Designing a minibinder for an RlpA-like barrel

The target is an RlpA-like double-psi beta-barrel domain-containing protein from the nematode group Tylenchina.

Target sequence: MLNQNIYYFFIPLVIIISSSFSHGWQLNQPFTGSFTYYNDKGYGACGQWVNAEAEMLVAISHTEWIPNGNPNNDPICRNICLKVDYNGKSITVPIKDKCPSCDSTHADLSQVAFAQLENLAVGHAYNAVLTYVQC

Starting binder, 85 residues: MEEELEEFFDEIARLYDRARERIGDDEELRDRAWMAISFINDQRHLFRKKYGYPLEAPEEEFEEFKRRILEHPAYQFLAEQANAQ

Here is the predicted structure of the unmutated complex.
């Protein structure tokens, strides 16, 4: 009686695509990257006035920020620093600004921060190791 | 040209400060003002990336850049708030 007509129901595979918002920044996870400098004065994206000519700080790629939010409320603004290792030199600088032109592996250092690592005439330095750290 | 760029953005920052003062505690307007100055500062960065530090741009492009900022809704909003009664 039973099983004369066993139908194989094709159960559609529900692919649960977990779109966890994977951001490029994770604490204490080094990655290879590059850096430039800038020297603007004004309100940085984290809400404070900055002088990138004279203060140690970094502008981080827009890709690392929560989209469509007010940037000064972003978690990246809450006591997070960037460690930059380059040619045997190392600095650690606070994140205070956003770089709208940077990809996820590029950082825009303040002028004085860049100058700790490389001659300003170079402009764009490659093969650095970048690490987000708690300040 | 570098000094002119600095003066242009210094004036916009002062406009933002006046706008913020007159807006007071209105959270929506304060957020809009911050988003406006943040957008304008992004435009400065993008222009600088194209033409360097110190700024060395064709004069026509620099004048057009400044005009685009002054005509942008973000600037207009800041100016409206800064001059509100």
């Amino acid at each position: 009686m039973l099983n004369q007509n066993i139908y194989y129901f094709f159960i559609p595979l529900v692919i649960i695509i977990s779109s966890s918002f994977s951001h490029g920044w994770q604490l204490n996870q080094p990655f290879t990257g590059s850096f430039t400098y800038y020297n603007d004065k004004g309100y940085g994206a984290c809400g404070q006035w900055v002088n990138a000519e004279a203060e140690m700080l970094v502008a981080i790629s827009h890709t690392e920020w929560i989209p469509n939010g007010n940037p000064n409320n972003d978690p990246i603004c809450r006591n997070i620093c960037l460690k930059v290792d380059y040619n045997g030199k190392s600095i650690t600088v606070p994140i205070k600004d956003k770089c709208p032109s940077c990809d996820s592996t590029h950082a825009d250092l303040s002028q004085v921060a860049f100058a700790q690592l490389e001659n300003l005439a170079v402009g764009h330095a490659y093969n650095a190791v970048l690490t987000y750290v708690q300040c | 040209m570098e000094e002119e760029l600095e003066e242009f953005f210094d004036e916009i920052a002062r406009l933002y400060d006046r706008a913020r003062e007159r807006i007071g505690d209105d959270e929506e307007l304060r957020d809009r003002a911050w988003m406006a100055i943040s957008f304008i500062n992004d435009q400065r960065h993008l222009f600088r990336k194209k033409y360097g530090y110190p700024l060395e741009a064709p004069e026509e492009e620099f004048e057009e850049f400044k005009r685009r900022i002054l005509e942008h809704p973000a600037y207009q909003f800041l100016a409206e708030q800064a001059n509100a009664q």

The site spans the target's Y37 to W49, a patch around N70 and P71, and K98 to S101. The binder meets it with its first two helices and a following loop. All structures and outcomes here are computed, with no experimental confirmation.

1. Q: Is S38D/Y53I predicted to make the binder stickier to the target? A: Yes, stickier. On helix 2, S38 only grazes the target's P71, whereas aspartate forms a salt bridge with the target's K98. In the loop, isoleucine keeps tyrosine's contacts with the target's Y38 and N39 and adds Y37. Charge pairing and nonpolar fit could both help, but the credit can't be divided. This becomes the working design.

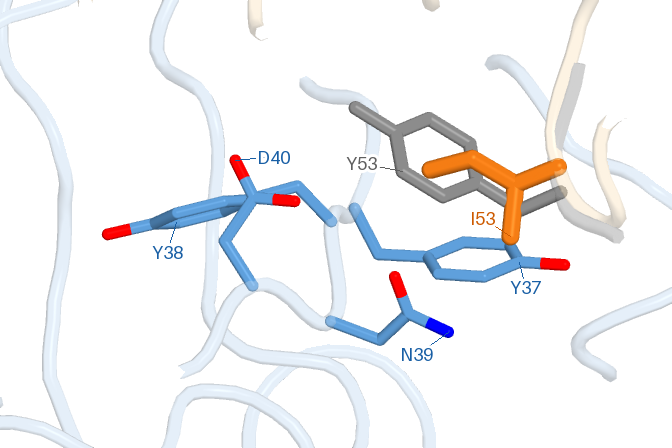
Y53I near the target's Y37, Y38, N39 and D40, with the old side chain gray, the new one orange and target residues blue. Throughout, dashed lines are the polar contacts of just the one model drawn; a bond that most other predictions lack is treated as absent in the text.

2. Q: True or false: I53L is predicted to cost some binding. A: False; modelled binding is retained. Leucine rests against the same target residues, Y37, Y38 and N39, suggesting that either branching pattern fits. With nothing gained, I53 stays.

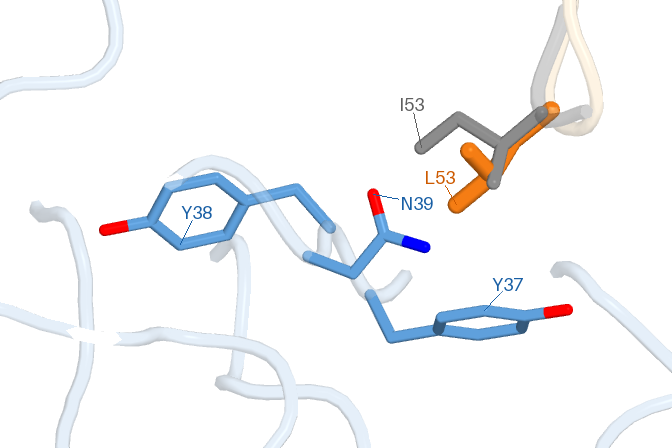
I53L beside the target's Y37, Y38 and N39.

3. Q: Quick question: does H45R improve predicted binding? A: No, it stays about the same. On helix 2, histidine touches the target's C99 and P100 and hydrogen-bonds to S101. Arginine keeps P100 and reaches the target's D40, D97 and D108 with salt bridges. The cost of pulling charges out of water may offset these pairings. H45 remains.

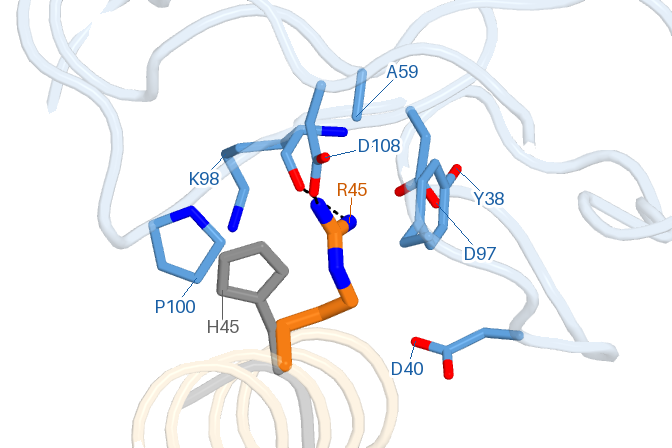
H45R among the target's Y38, D40, D97, K98, P100 and D108.

4. Q: Is W34F expected to enhance or reduce affinity? A: It is expected to enhance it. This helix 2 tryptophan lies across the target's Y43, G44, A45 and G47, hydrogen-bonding to N70 and N72. Phenylalanine gives up those bonds and G44 but covers much the same surface and touches P71. The binder's D31 and M35 also gain contacts, so a smaller side chain may let the helix settle better. W34F joins the working design.

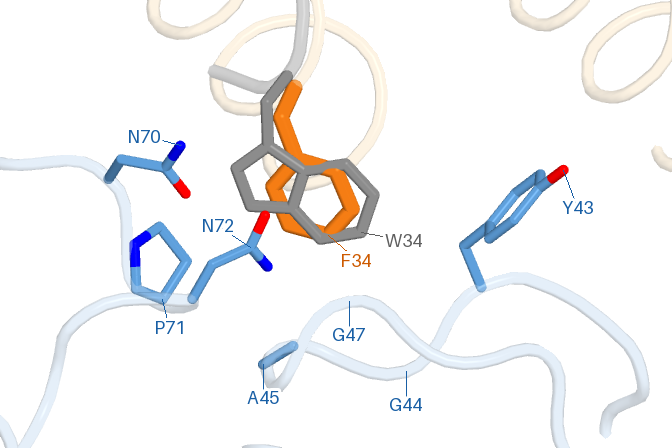
W34F with the target's Y43, G44, A45, G47, N70, P71 and N72.

5. Q: Does the D17F variant bind more tightly than the working design in the model? A: No; predicted binding is weaker. On helix 1, aspartate touches and hydrogen-bonds to the target's Y43. Phenylalanine contacts the target's Y43 and W49 but cannot make that bond, and the binder's R20 and F34 lose their links to Y43. The bulky ring may disturb how the helices sit around this tyrosine. D17 stays.

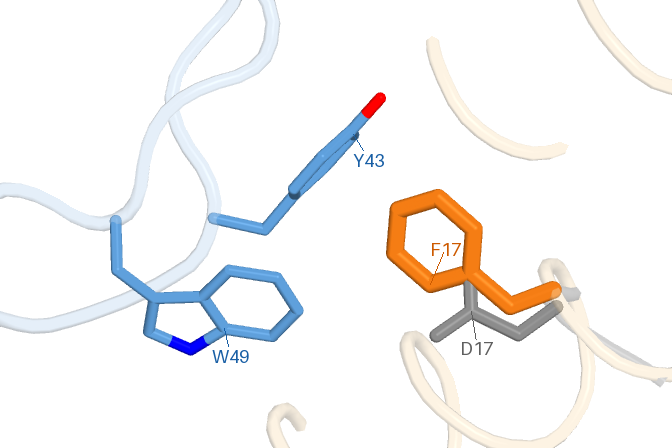
D17F by the target's Y43 and W49, with the old binder laid onto the new pose.

6. Q: Does K49R make the modelled binder stickier? A: No, about equally sticky. This helix 2 lysine just brushes the target's S101, while arginine forms a salt bridge with the target's D108. Competition from water may leave that pair worth little, and the mutation is dropped.

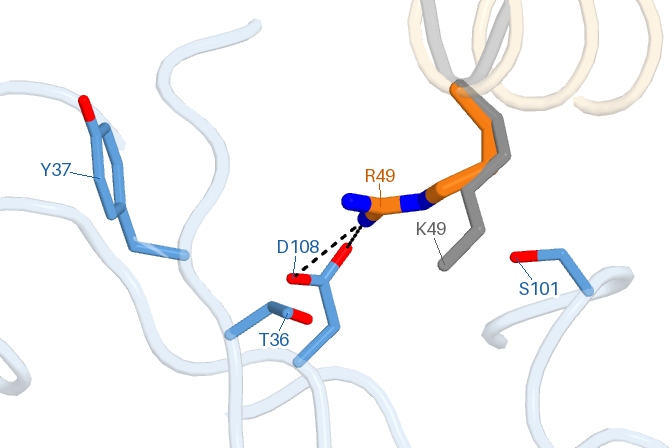
K49R near the target's T36, Y37, S101 and D108.

7. Q: True or false: D31A is expected to weaken binding. A: False; predicted binding holds. On helix 2, alanine still touches the target's N70 but loses aspartate's hydrogen bond to it. That bond appears dispensable, though the working design keeps D31.

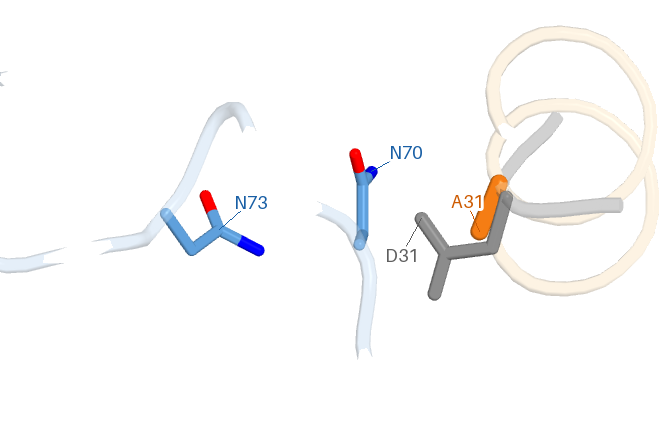
D31A next to the target's N70 and N73.

8. Q: Quick question: is N41Q predicted to bind better? A: No, about the same. Both amides hydrogen-bond from helix 2 to the backbone of the target's Y43. The longer glutamine also leans against that residue, while the binder's D38 loses touch with the target's P71. Either length seems workable, and N41 remains.

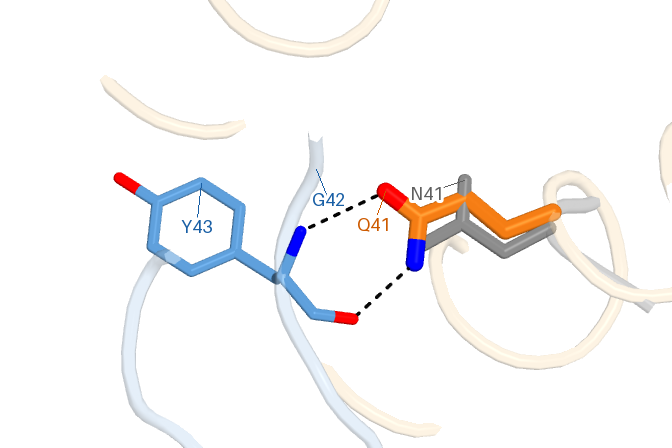
N41Q alongside the target's G42 and Y43.

9. Q: Is A13M expected to raise or lower affinity? A: It is expected to do neither. On helix 1, alanine meets the target's W49, and methionine extends this to G42 and Y43. The binder's F34 loses contact with that tyrosine, so the added surface may be just a trade. A13 stays.

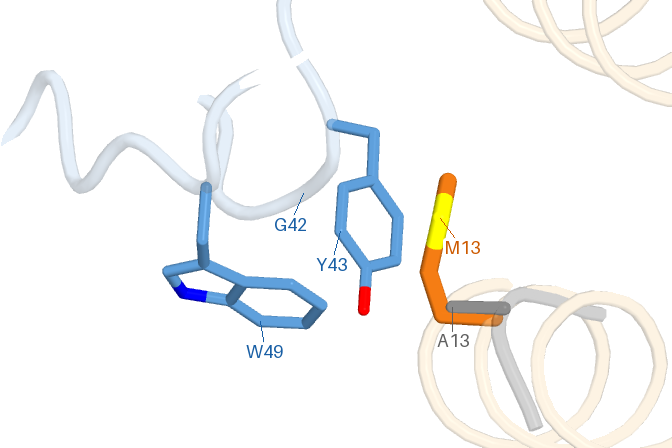
A13M against the target's G42, Y43 and W49.

10. Q: Is D17V/H45F predicted to bind more tightly than the working design? A: No, binding is essentially unchanged. Valine touches the target's Y43 without a hydrogen bond. F45 keeps the target's P100, exchanging C99 and S101 for Y38, A59 and D97. The binder's R20 and F34 lose their Y43 contacts, as with D17F, which points to bulk as that variant's problem, although H45F could be masking a loss here. Neither mutation is kept.

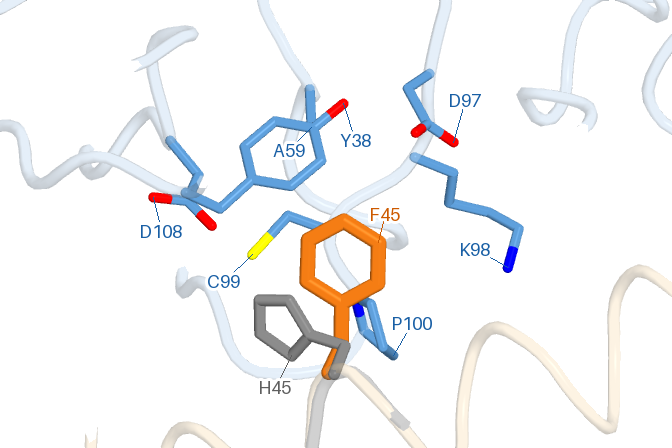
H45F amid the target's Y38, A59, D97, C99 and P100.

11. Q: Is R20Y predicted to make the binder stickier? A: No, it is about as sticky as before. Arginine hydrogen-bonds from helix 1 to the target's Y43, while tyrosine finds no lasting partner on the target. The bond apparently contributes little, but R20 stays.

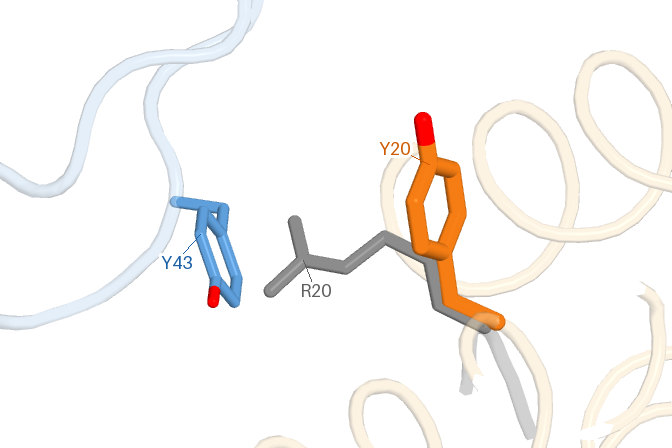
R20Y near the target's Y43.

12. Q: True or false: F34Q would cost the binder some computed affinity. A: False; it is retained. Glutamine gives up the ring's contacts with the target's Y43, A45, G47 and P71, but hydrogen-bonds to N70 and N72. Polar bonding may substitute for nonpolar coverage here, and glutamine is also smaller than the original tryptophan. F34 remains.

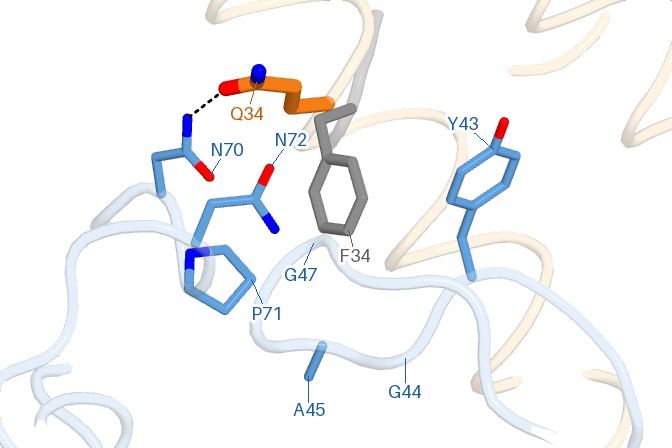
F34Q with the target's Y43, A45, G47, N70, P71 and N72.

13. Q: Quick question: does I37F improve modelled binding? A: No, it stays level. On helix 2, isoleucine hardly reaches the target's Y43. Phenylalanine makes proper contact as the binder's F34 loses its own, so one ring may simply replace another. I37 stays.

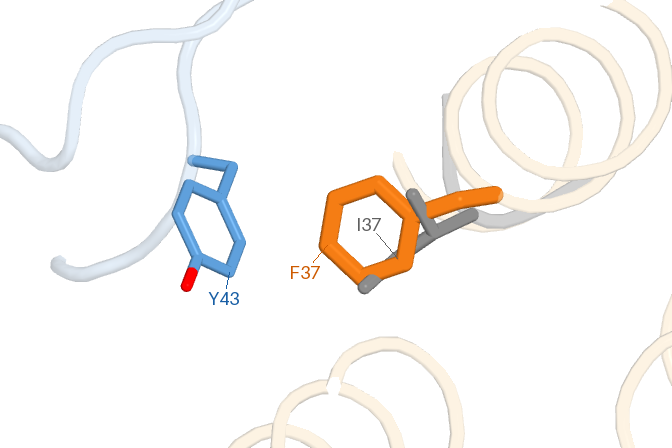
I37F beside the target's Y43.

14. Q: Is E6K/F34M expected to be affinity-enhancing or affinity-reducing? A: Neither is expected. The charge reversal on helix 1 removes a salt bridge with the target's K41, and methionine keeps only the target's N70 and N72 from the ring's footprint. The binder's R20 and R48 gain some contact, but the contacts don't clearly explain why the losses are tolerated. Both mutations are set aside.

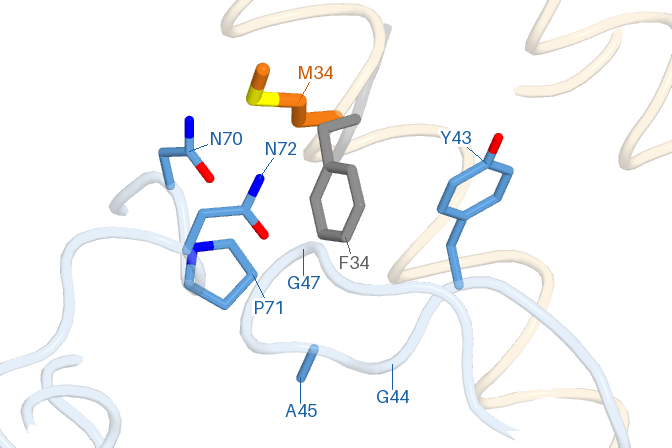
F34M facing the target's Y43, A45, G47, N70, P71 and N72.

15. Q: Does the H45N variant bind more tightly than the working design in the prediction? A: No, it is essentially unchanged. Asparagine loses the target's C99 but preserves the P100 contact and the hydrogen bond to S101. A small amide seems an adequate stand-in, and H45 is retained.

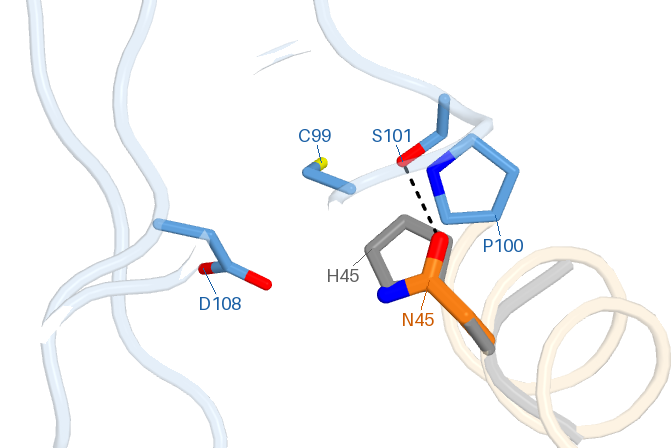
H45N by the target's C99, P100, S101 and D108.

16. Q: Does I53L, now alongside F34, make the modelled binder stickier? A: No, about equally sticky. Isoleucine at this stage touches the target's Y37 and Y38, and leucine adds N39, while the binder's R20 loses its bond to the target's Y43. The isomers again look interchangeable, and I53 stays.

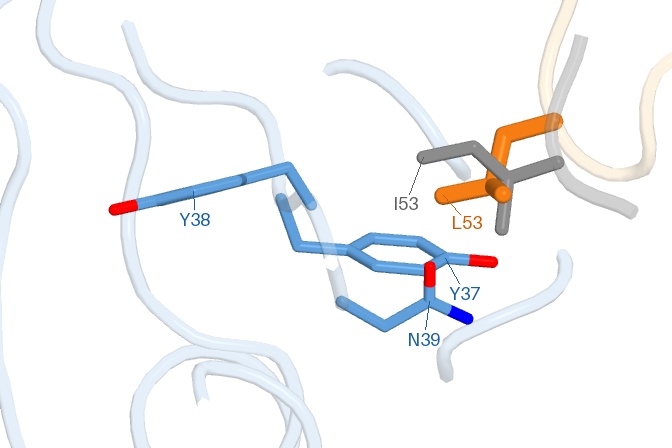
I53L against the target's Y37, Y38 and N39.

17. Q: True or false: D31T is predicted to lose binding. A: False; modelled binding is maintained. Threonine, like aspartate, touches and hydrogen-bonds to the target's N70, although the binder's F34 and M35 slip away from it. As with alanine, the negative charge seems unnecessary. D31 remains.

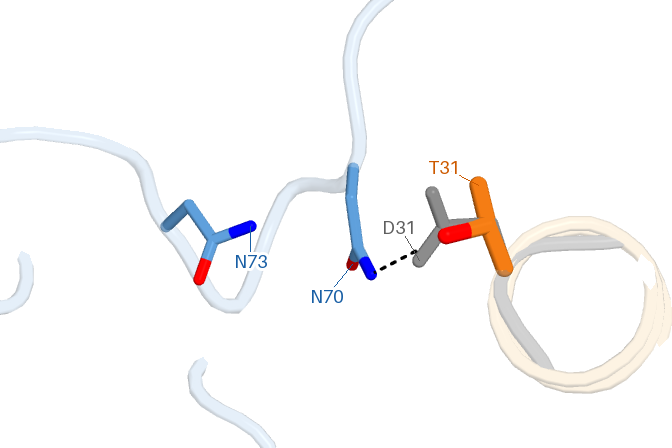
D31T near the target's N70 and N73.

18. Q: Quick question: does H45T raise predicted binding? A: No, it is much the same. Threonine loses the target's C99 and the hydrogen bond to S101, keeping only P100, which every side chain tried here touches. The position appears permissive, and H45 stays.

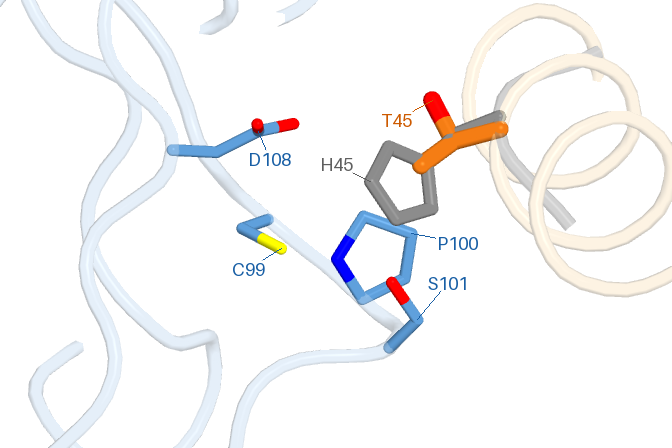
H45T next to the target's C99, P100, S101 and D108.

The best design overall is W34F/S38D/Y53I. It has a confidently modelled interface and is predicted to bind far better than the starting binder.

Final sequence: MEEELEEFFDEIARLYDRARERIGDDEELRDRAFMAIDFINDQRHLFRKKYGIPLEAPEEEFEEFKRRILEHPAYQFLAEQANAQ

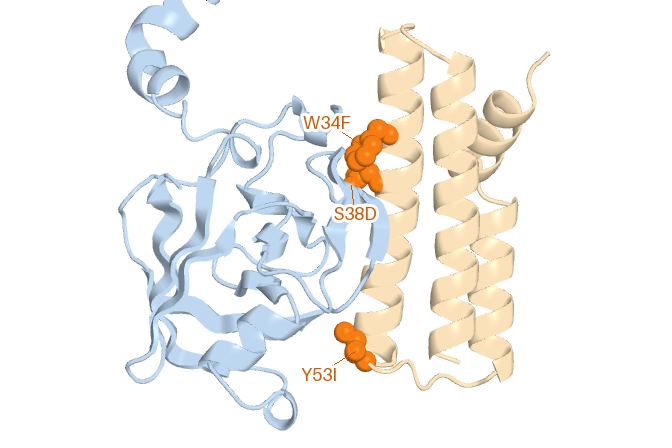
The final complex, with the target pale blue, the binder pale orange and side chains that differ from the start as orange spheres.

So what does this target want? The predictions favor something smaller than tryptophan at binder position 34, facing the target's N70 and N72: phenylalanine works, and glutamine does about as well. They also favor aspartate at binder position 38, opposite the target's K98, together with a branched nonpolar residue at 53, against the target's Y37 and Y38. Those mutations arrive as a pair, so their separate worth is unknown.

Helix 2 carries most of the modelled interface. An amide at binder position 41 bonds to the backbone of the target's Y43. The binder's D42 pairs with the target's K98, its R44 and R48 with the target's D40, and its L46 covers the target's P100, though none of these is varied. Binder positions 31 and 45 accept quite different side chains.

The predictions argue against a bulky ring at binder position 17, beside the target's Y43. They also give little reason to chase extra contacts for their own sake: new salt bridges from binder positions 45 and 49, and larger side chains at 13 and 37, leave computed binding about where it was.